# Fitting a nanobody to a Flammeovirgaceae response regulator

The site on this Flammeovirgaceae response regulator posed a mixed chemical problem. A helix exposed greasy side chains beside a cluster of acids and a lysine, so a binder had to cover a hydrophobic patch while accommodating both kinds of charge.

Target sequence: MDNNNYLIVEDQDIETMVTSRLIKKWFPDLVSTEKRNGKEALEYLSNSKNKFPGMIMVDLIMPIMDGFEFLERYDKTFHSKHPNTIVIVFTTSINPRDKTKALSFKCVSGFLEKPIGKDELMKVLK

Starting nanobody: QVQLVESGGRLVQTGGSLRLSCAASGDTSNIRYMGWFRQAPGKEREFVAAIYISDGSTYYADSVAGRFTISRDNAKNTVALQMNSLKPEDTAIYYCAANVLLSGGREKSYWGQGTQVTVSS

Folding the sequences together gives this model.
Amino acid sequence: MDNNNYLIVEDQDIETMVTSRLIKKWFPDLVSTEKRNGKEALEYLSNSKNKFPGMIMVDLIMPIMDGFEFLERYDKTFHSKHPNTIVIVFTTSINPRDKTKALSFKCVSGFLEKPIGKDELMKVLK
Amino acid sequence: QVQLVESGGRLVQTGGSLRLSCAASGDTSNIRYMGWFRQAPGKEREFVAAIYISDGSTYYADSVAGRFTISRDNAKNTVALQMNSLKPEDTAIYYCAANVLLSGGREKSYWGQGTQVTVSS
């Protein structure tokens, strides 16, 4: 990771809190920014005053702009400019088509089931 | 729809113990996890503990690890939070929460009304 900031894109407050708390436990230096849908996340990433995150964790199932739409736009707009940012899909979906589709995006480095596990996250971060 | 009802909050002395309980009712068949969060005056709501229904795994905030234990009653959608070695810093409204998996993989979170825990010095 290029820096200690990471972005969580998740619409459920409980899941955001659980995820951020787990990551803080495992990696105390990481600082989260939290957005509730893909649109808010893209607005945050597009603002040059914000430091671009070293890691992005994005859920597939969200209102307004879901994770697939977010990944499509991210892949087109940000990935080539920020090749070192680690993009991880984390989701409740066990549908193999969702995993295949998520991993088809060039920007995606990993696909994790919720709740995230330390070992699984470390494998993607390595 | 899921309804959550907490009970057990009260005033206790520093070093004391307290057990909170939360009962889930309604459409409880797809609960992924249940947990406890708390909110002290002037602070944001923070995670305390969670238990995942599928495998019984438990997760705790560092501030409560070793002092609090979350558990689930068998065959019931009731969770408990055993709080030992209580400190004034544990004073907060404690909320029960449930995360439910809906059709199509959507999630929805349900929250209880909260129960007040006050730890006197």
């Amino acid at each position: 990771m290029d820096n200690n900031n990471y972005l969580i894109v998740e619409d459920q407050d409980i899941e955001t809190m659980v995820t951020s708390r787990l990551i803080k436990k495992w990696f105390p230096d990481l600082v989260s920014t939290e957005k509730r849908n893909g649109k808010e996340a893209l607005e945050y990433l597009s603002n040059s005053k914000n430091k671009f995150p070293g890691m992005i964790m994005v859920d597939l199932i969200m209102p307004i702009m879901d994770g697939f739409e977010f990944l499509e736009r991210y892949d087109k707009t940000f990935h080539s400019k920020h090749p070192n940012t680690i993009v991880i899909v984390f989701t409740t979906s066990i549908n193999p088509r969702d995993k295949t589709k998520a991993l088809s995006f060039k920007c995606v480095s990993g696909f994790l089931e919720k709740p995230i596990g330390k070992d699984e996250l470390m494998k993607v971060l390595k | 729809q899921v309804q959550l009802v907490e009970s057990g909050g009260r005033l206790v002395q520093t070093g004391g113990s307290l057990r909170l309980s939360c009962a889930a009712s309604g459409d409880t068949s797809n609960i992924r996890y249940m947990g406890w969060f708390r909110q002290a005056p002037g602070k944001e709501r923070e995670f305390v503990a969670a238990i995942y229904i599928s495998d019984g795994s438990t997760y705790y905030a560092d501030s409560v690890a070793g002092r609090f234990t979350i558990s689930r009653d068998n065959a019931k959608n009731t969770v408990a939070l055993q709080m030992n070695s209580l400190k004034p810093e544990d004073t907060a409204i404690y909320y029960c929460a449930a995360n439910v998996l809906l059709s199509g993989g959507r999630e929805k979170s349900y929250w209880g009304q909260g129960t007040q825990v006050t730890v006197s010095s």

Every structure and binding effect here was computed, not measured. Residues are numbered sequentially along each chain, without an antibody numbering scheme.

## CDR3 and the charged cluster

Mutating the binder's glutamate 107 to histidine ranked worse than the starting design. Glu107 had formed a salt bridge with the target's Lys114, packed against Thr92 and hydrogen-bonded through its backbone to Gln12, although it lay near the target acids Glu10, Glu15 and Asp59. With histidine, the nanobody could not be placed reliably.

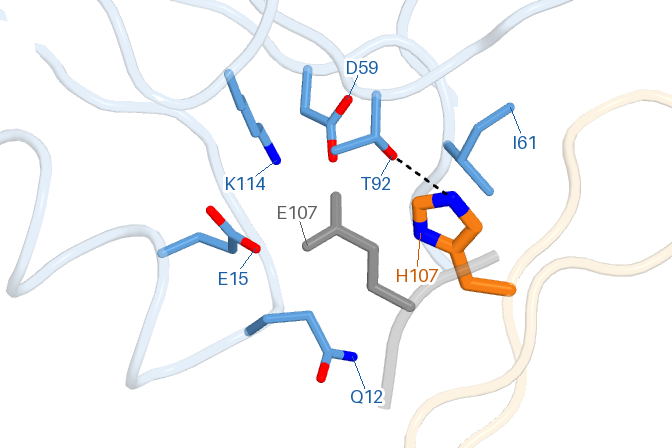
Glutamate 107 (gray) to histidine (orange), with target Gln12, Glu15, Asp59, Thr92 and Lys114 in blue. These views use one predicted model apiece and draw its polar contacts as dashes; the text counts only contacts that most of the models share.

Glutamate 107 to arginine also came out behind in the prediction. A positive charge might seem suited to those acids, but it could also repel the target's Lys114. No dependable pose emerged to test that explanation.

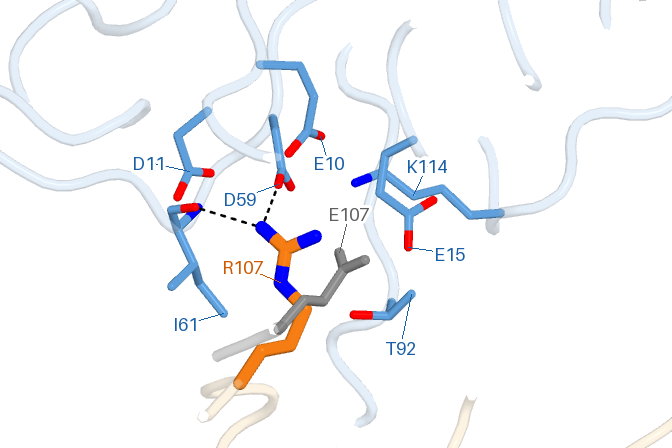
Glutamate 107 to arginine, with target Glu10, Glu15, Asp59 and Lys114.

Glutamate 107 to aspartate ranked about level with the start and was not kept. The shorter acid only grazed the target's Gln12 and Thr92, and binder Asp62 stopped packing against target Arg21. The salt bridge to Lys114 vanished too, suggesting that it was dispensable.

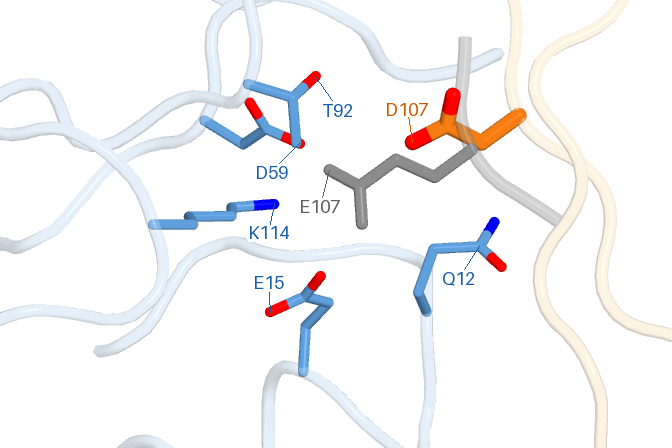
Glutamate 107 to aspartate, with target Gln12, Thr92 and Lys114.

Nearby in CDR3, glycine 105 to asparagine was predicted to diminish binding. The glycine backbone had hydrogen-bonded to target Thr92, whereas the mutant had no trustworthy placement. The loop may have needed glycine's flexibility or small size.

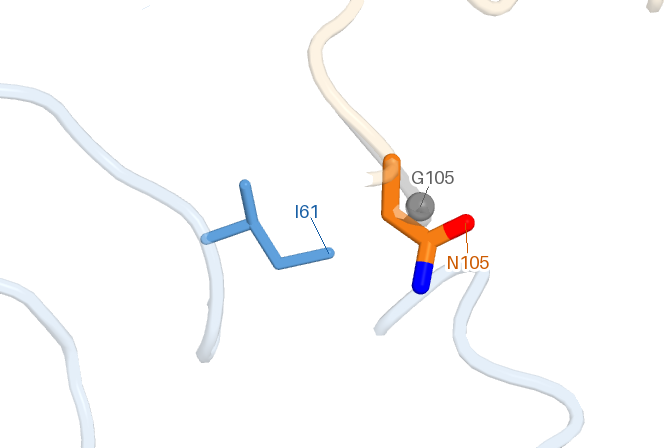
Glycine 105 to asparagine, beside target Ile61.

## CDR1 and CDR3 around the target's Glu15

Changing CDR1 tyrosine 33 to aspartate lowered predicted affinity. The tyrosine had covered the target's Ile14 and Val18 and hydrogen-bonded to the backbone of Glu15. The mutant's pose was uncertain, but a small acid would plausibly be a poor cover for greasy side chains.

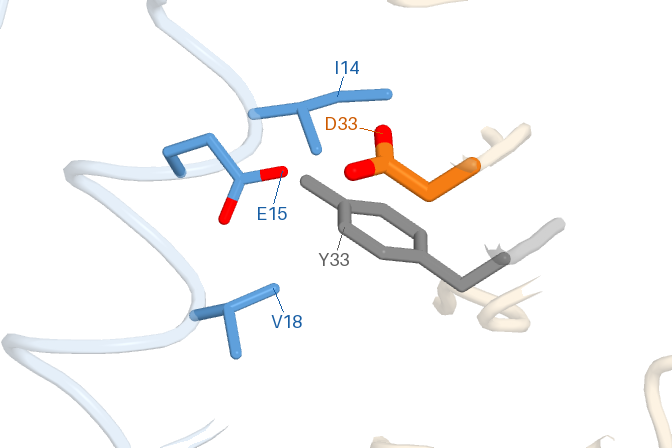
Tyrosine 33 to aspartate, with target Ile14, Glu15 and Val18.

Back in CDR3, glutamate 107 to phenylalanine ranked worse. An aromatic ring could not replace glutamate's pairing with target Lys114, and no reliable complex was predicted. Only aspartate had matched glutamate, which suggested a preference for an acid despite the like charges nearby.

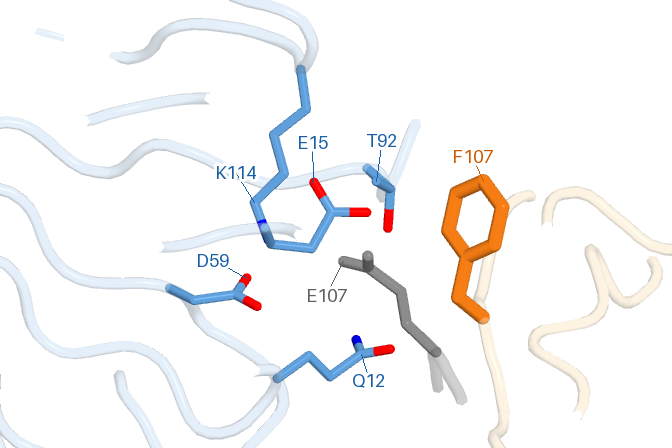
Glutamate 107 to phenylalanine, with target Gln12, Glu15, Asp59 and Lys114.

## CDR2 and CDR1 near the target's Pro115 and helix

With CDR2 tyrosine 52 changed to valine, the design came out far ahead of the start and became the best design so far. Tyrosine had rested against target Pro115, while valine made no consistent contact. Elsewhere, binder Asn99 gained packing against target Ile14, and binder Asp62 lost its packing against target Arg21. These contacts hardly explained so large a gain, though removing the ring may have let the nanobody settle differently.

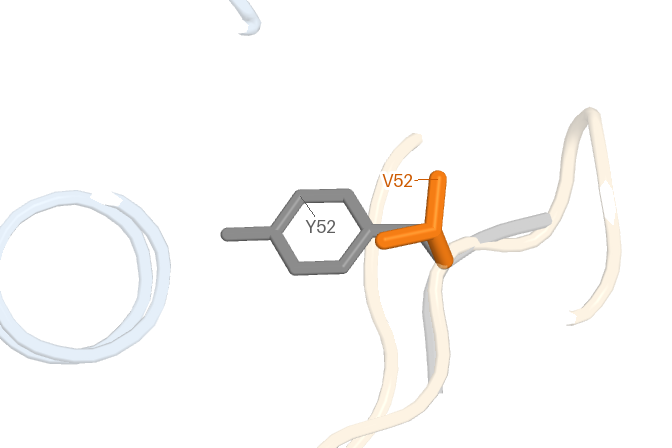
Tyrosine 52 to valine, with the old binder laid onto the new pose and no target residue close enough to draw.

On the Val52 background, tyrosine 33 to valine ranked worse. Here Tyr33 had packed against the target's Ile14, Glu15 and Val18 and hydrogen-bonded to Glu15. Valine reached only Ile14, and new packing between binder Asn99 and target Glu15 apparently did not compensate.

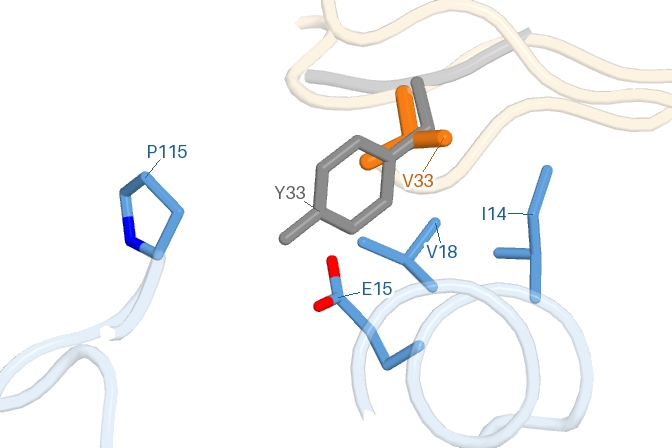
Tyrosine 33 to valine, with target Ile14, Glu15, Val18 and Pro115.

Tyrosine 33 to leucine likewise gave lower predicted affinity than the Val52 design. Leucine also kept only the contact with target Ile14. Binder Ala97 gained packing there, while binder Glu107 lost its packing against target Glu15. Hydrophobicity alone seemed insufficient without tyrosine's reach and broad ring.

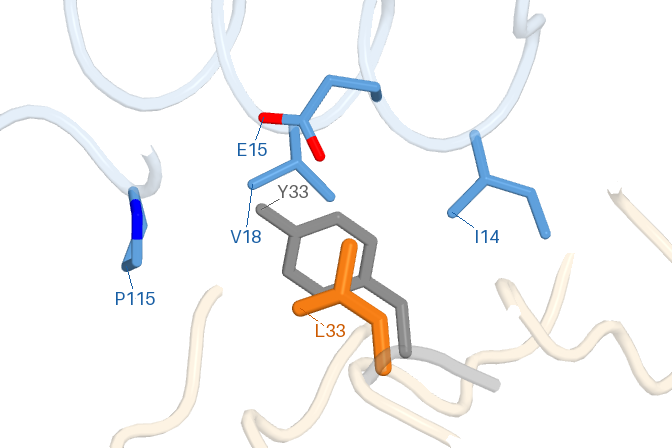
Tyrosine 33 to leucine, with target Ile14, Glu15, Val18 and Pro115.

## CDR3 along the target's Gln12 and Thr92

The binder mutation asparagine 99 to leucine was predicted to boost binding, and it joined Val52 in the best design so far. Asparagine had packed against target Ile14, and leucine added Gln12. Binder Arg32 also gained packing against target Lys114, while binder Glu107 lost it against target Glu15. A nonpolar side chain probably suited the exposed isoleucine better than an amide, which is costly to remove from water.

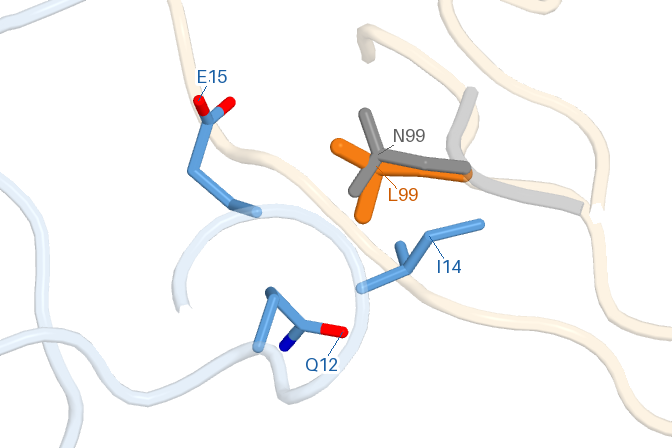
Asparagine 99 to leucine, with target Gln12, Ile14 and Glu15.

Changing that leucine 99 to alanine ranked worse. Alanine still met target Ile14 but no longer reached Gln12, suggesting that the position needed bulk as well as nonpolar character.

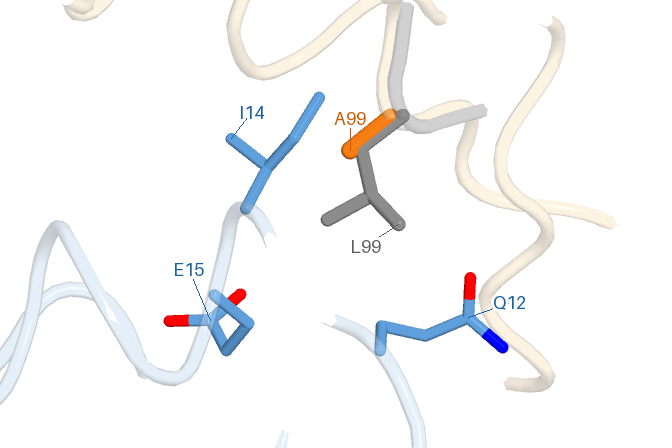
Leucine 99 to alanine, with target Gln12, Ile14 and Glu15.

Serine 109 to glycine fell behind the Val52 and Leu99 nanobody in the prediction. Serine had hydrogen-bonded to target Gln12 through both backbone and side chain. Glycine kept only the backbone bond, so the missing hydroxyl was a likely cause, perhaps along with a looser loop.

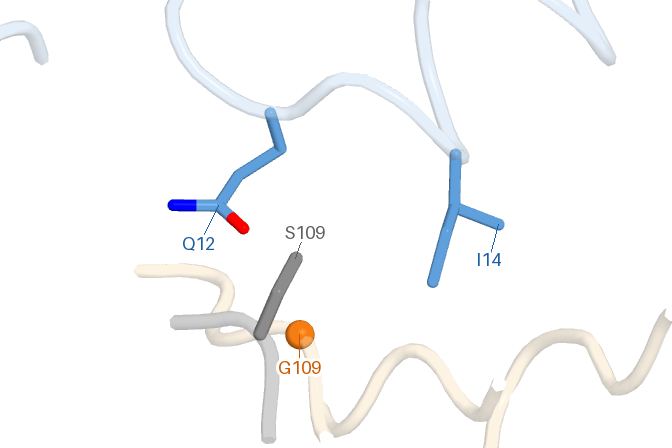
Serine 109 to glycine, with target Gln12 and Ile14.

When the binder's glycine 105 was changed to leucine, predicted affinity was lower. The backbone bond to target Thr92 survived, and leucine added packing against Thr92 and Ser93, as did binder Glu107 against target Lys114. The contacts did not explain the loss. As with asparagine, a side chain may have strained the loop.

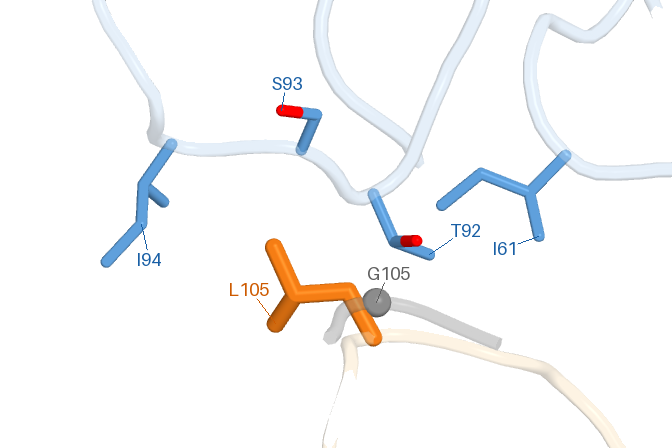
Glycine 105 to leucine, with target Ile61, Thr92, Ser93 and Ile94.

Lysine 108 to tyrosine left the binder's ranking essentially unchanged and was not carried forward. Both side chains merely brushed target Gln12. Binder Glu107 gained packing against the target's Glu15 and Lys114, without evident benefit.

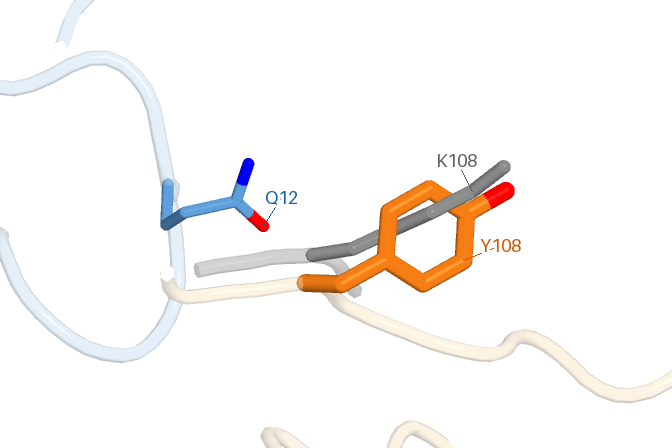
Lysine 108 to tyrosine, beside target Gln12.

## CDR1 and CDR2 between the helix and the Lys114 loop

In CDR1, arginine 32 to histidine ranked far worse than the best design so far. Arginine had formed a salt bridge with target Glu15, packed against Lys114 and hydrogen-bonded to that lysine's backbone. Histidine only skimmed the target's Thr92, Lys114 and Pro115, probably because it is shorter and mostly uncharged. Binder Asp62 also lost its salt bridges to target Arg21 and Lys24, hinting at a wider shift.

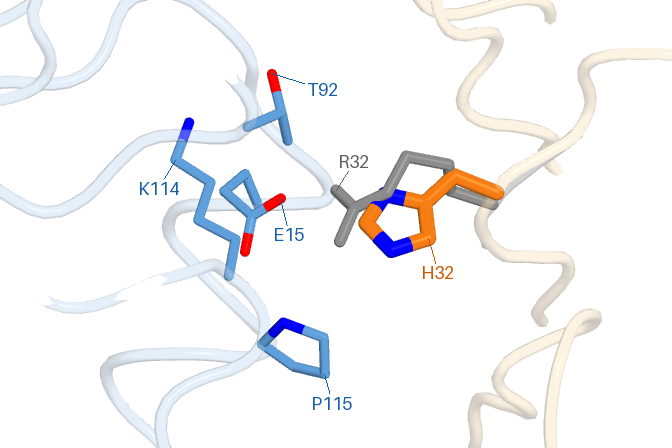
Arginine 32 to histidine, with target Glu15, Thr92, Lys114 and Pro115.

Alanine 50 to threonine, in CDR2, was predicted to diminish binding. Alanine had scarcely reached target Val18, and threonine packed against it, but binder Asp62 lost its salt bridge to target Lys24. The extra bulk may have nudged the nanobody out of position.

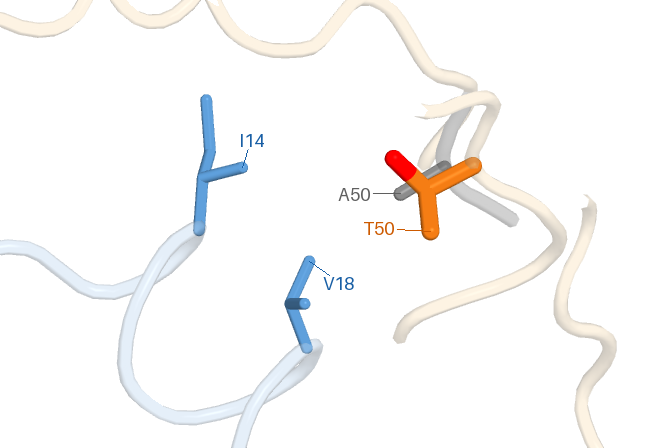
Alanine 50 to threonine, with target Ile14 and Val18.

The binder mutation valine 52 to leucine came out ahead in the prediction and was kept. Valine had only grazed target Val18, whereas leucine packed against Pro115. Binder Glu107 gained packing against target Gln12 and Glu15, although binder Tyr33 lost its hydrogen bond and packing with Glu15, and binder Tyr59 stopped packing against target Arg21. Tyrosine had also reached Pro115, so that contact alone could not explain the ranking. Leucine perhaps made it without the crowding of a rigid ring.

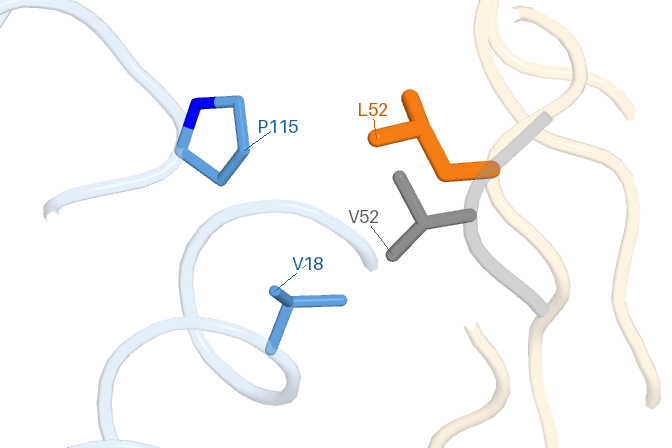
Valine 52 to leucine, with target Val18 and Pro115.

## The whole interface

The best design overall carried two mutations, tyrosine 52 to leucine and asparagine 99 to leucine. It ranked far better than the start, and its interface was predicted with confidence.

Final nanobody: QVQLVESGGRLVQTGGSLRLSCAASGDTSNIRYMGWFRQAPGKEREFVAAILISDGSTYYADSVAGRFTISRDNAKNTVALQMNSLKPEDTAIYYCAALVLLSGGREKSYWGQGTQVTVSS

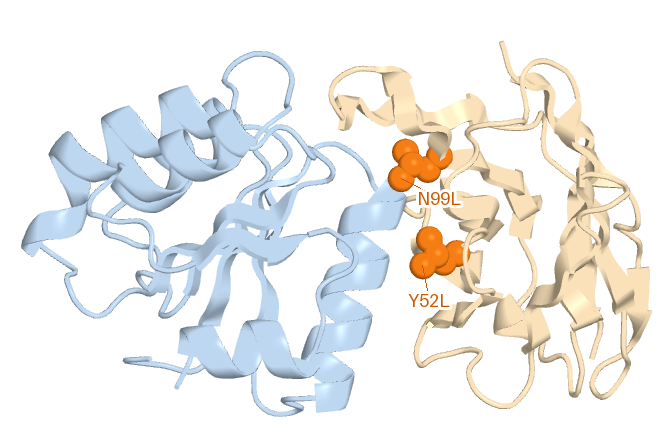
The final complex, with the target pale blue, the binder pale orange and side chains that differ from the start as orange spheres.

The predictions favored a binder with medium-sized aliphatic side chains at two positions: Leu52 against the target's Pro115, and Leu99 across its Gln12, Ile14 and Glu15. Alongside them, the broad ring of binder Tyr33 covered target Ile14 and Val18.

Among the binder's polar residues, the predictions favored the long, positive Arg32 spanning target Glu15 and Lys114, the Ser109 hydroxyl at target Gln12, and an acid at position 107. Binder Asp62 paired with target Arg21 and Lys24, though it was never mutated to test its importance.

The changes to avoid, by these predictions, were shortening binder residues 32, 33, 99 or 109, placing a basic or aromatic residue at 107, and returning to tyrosine at 52. Ala50 and Gly105 were best left small, since larger residues ranked worse even when they touched more of the target.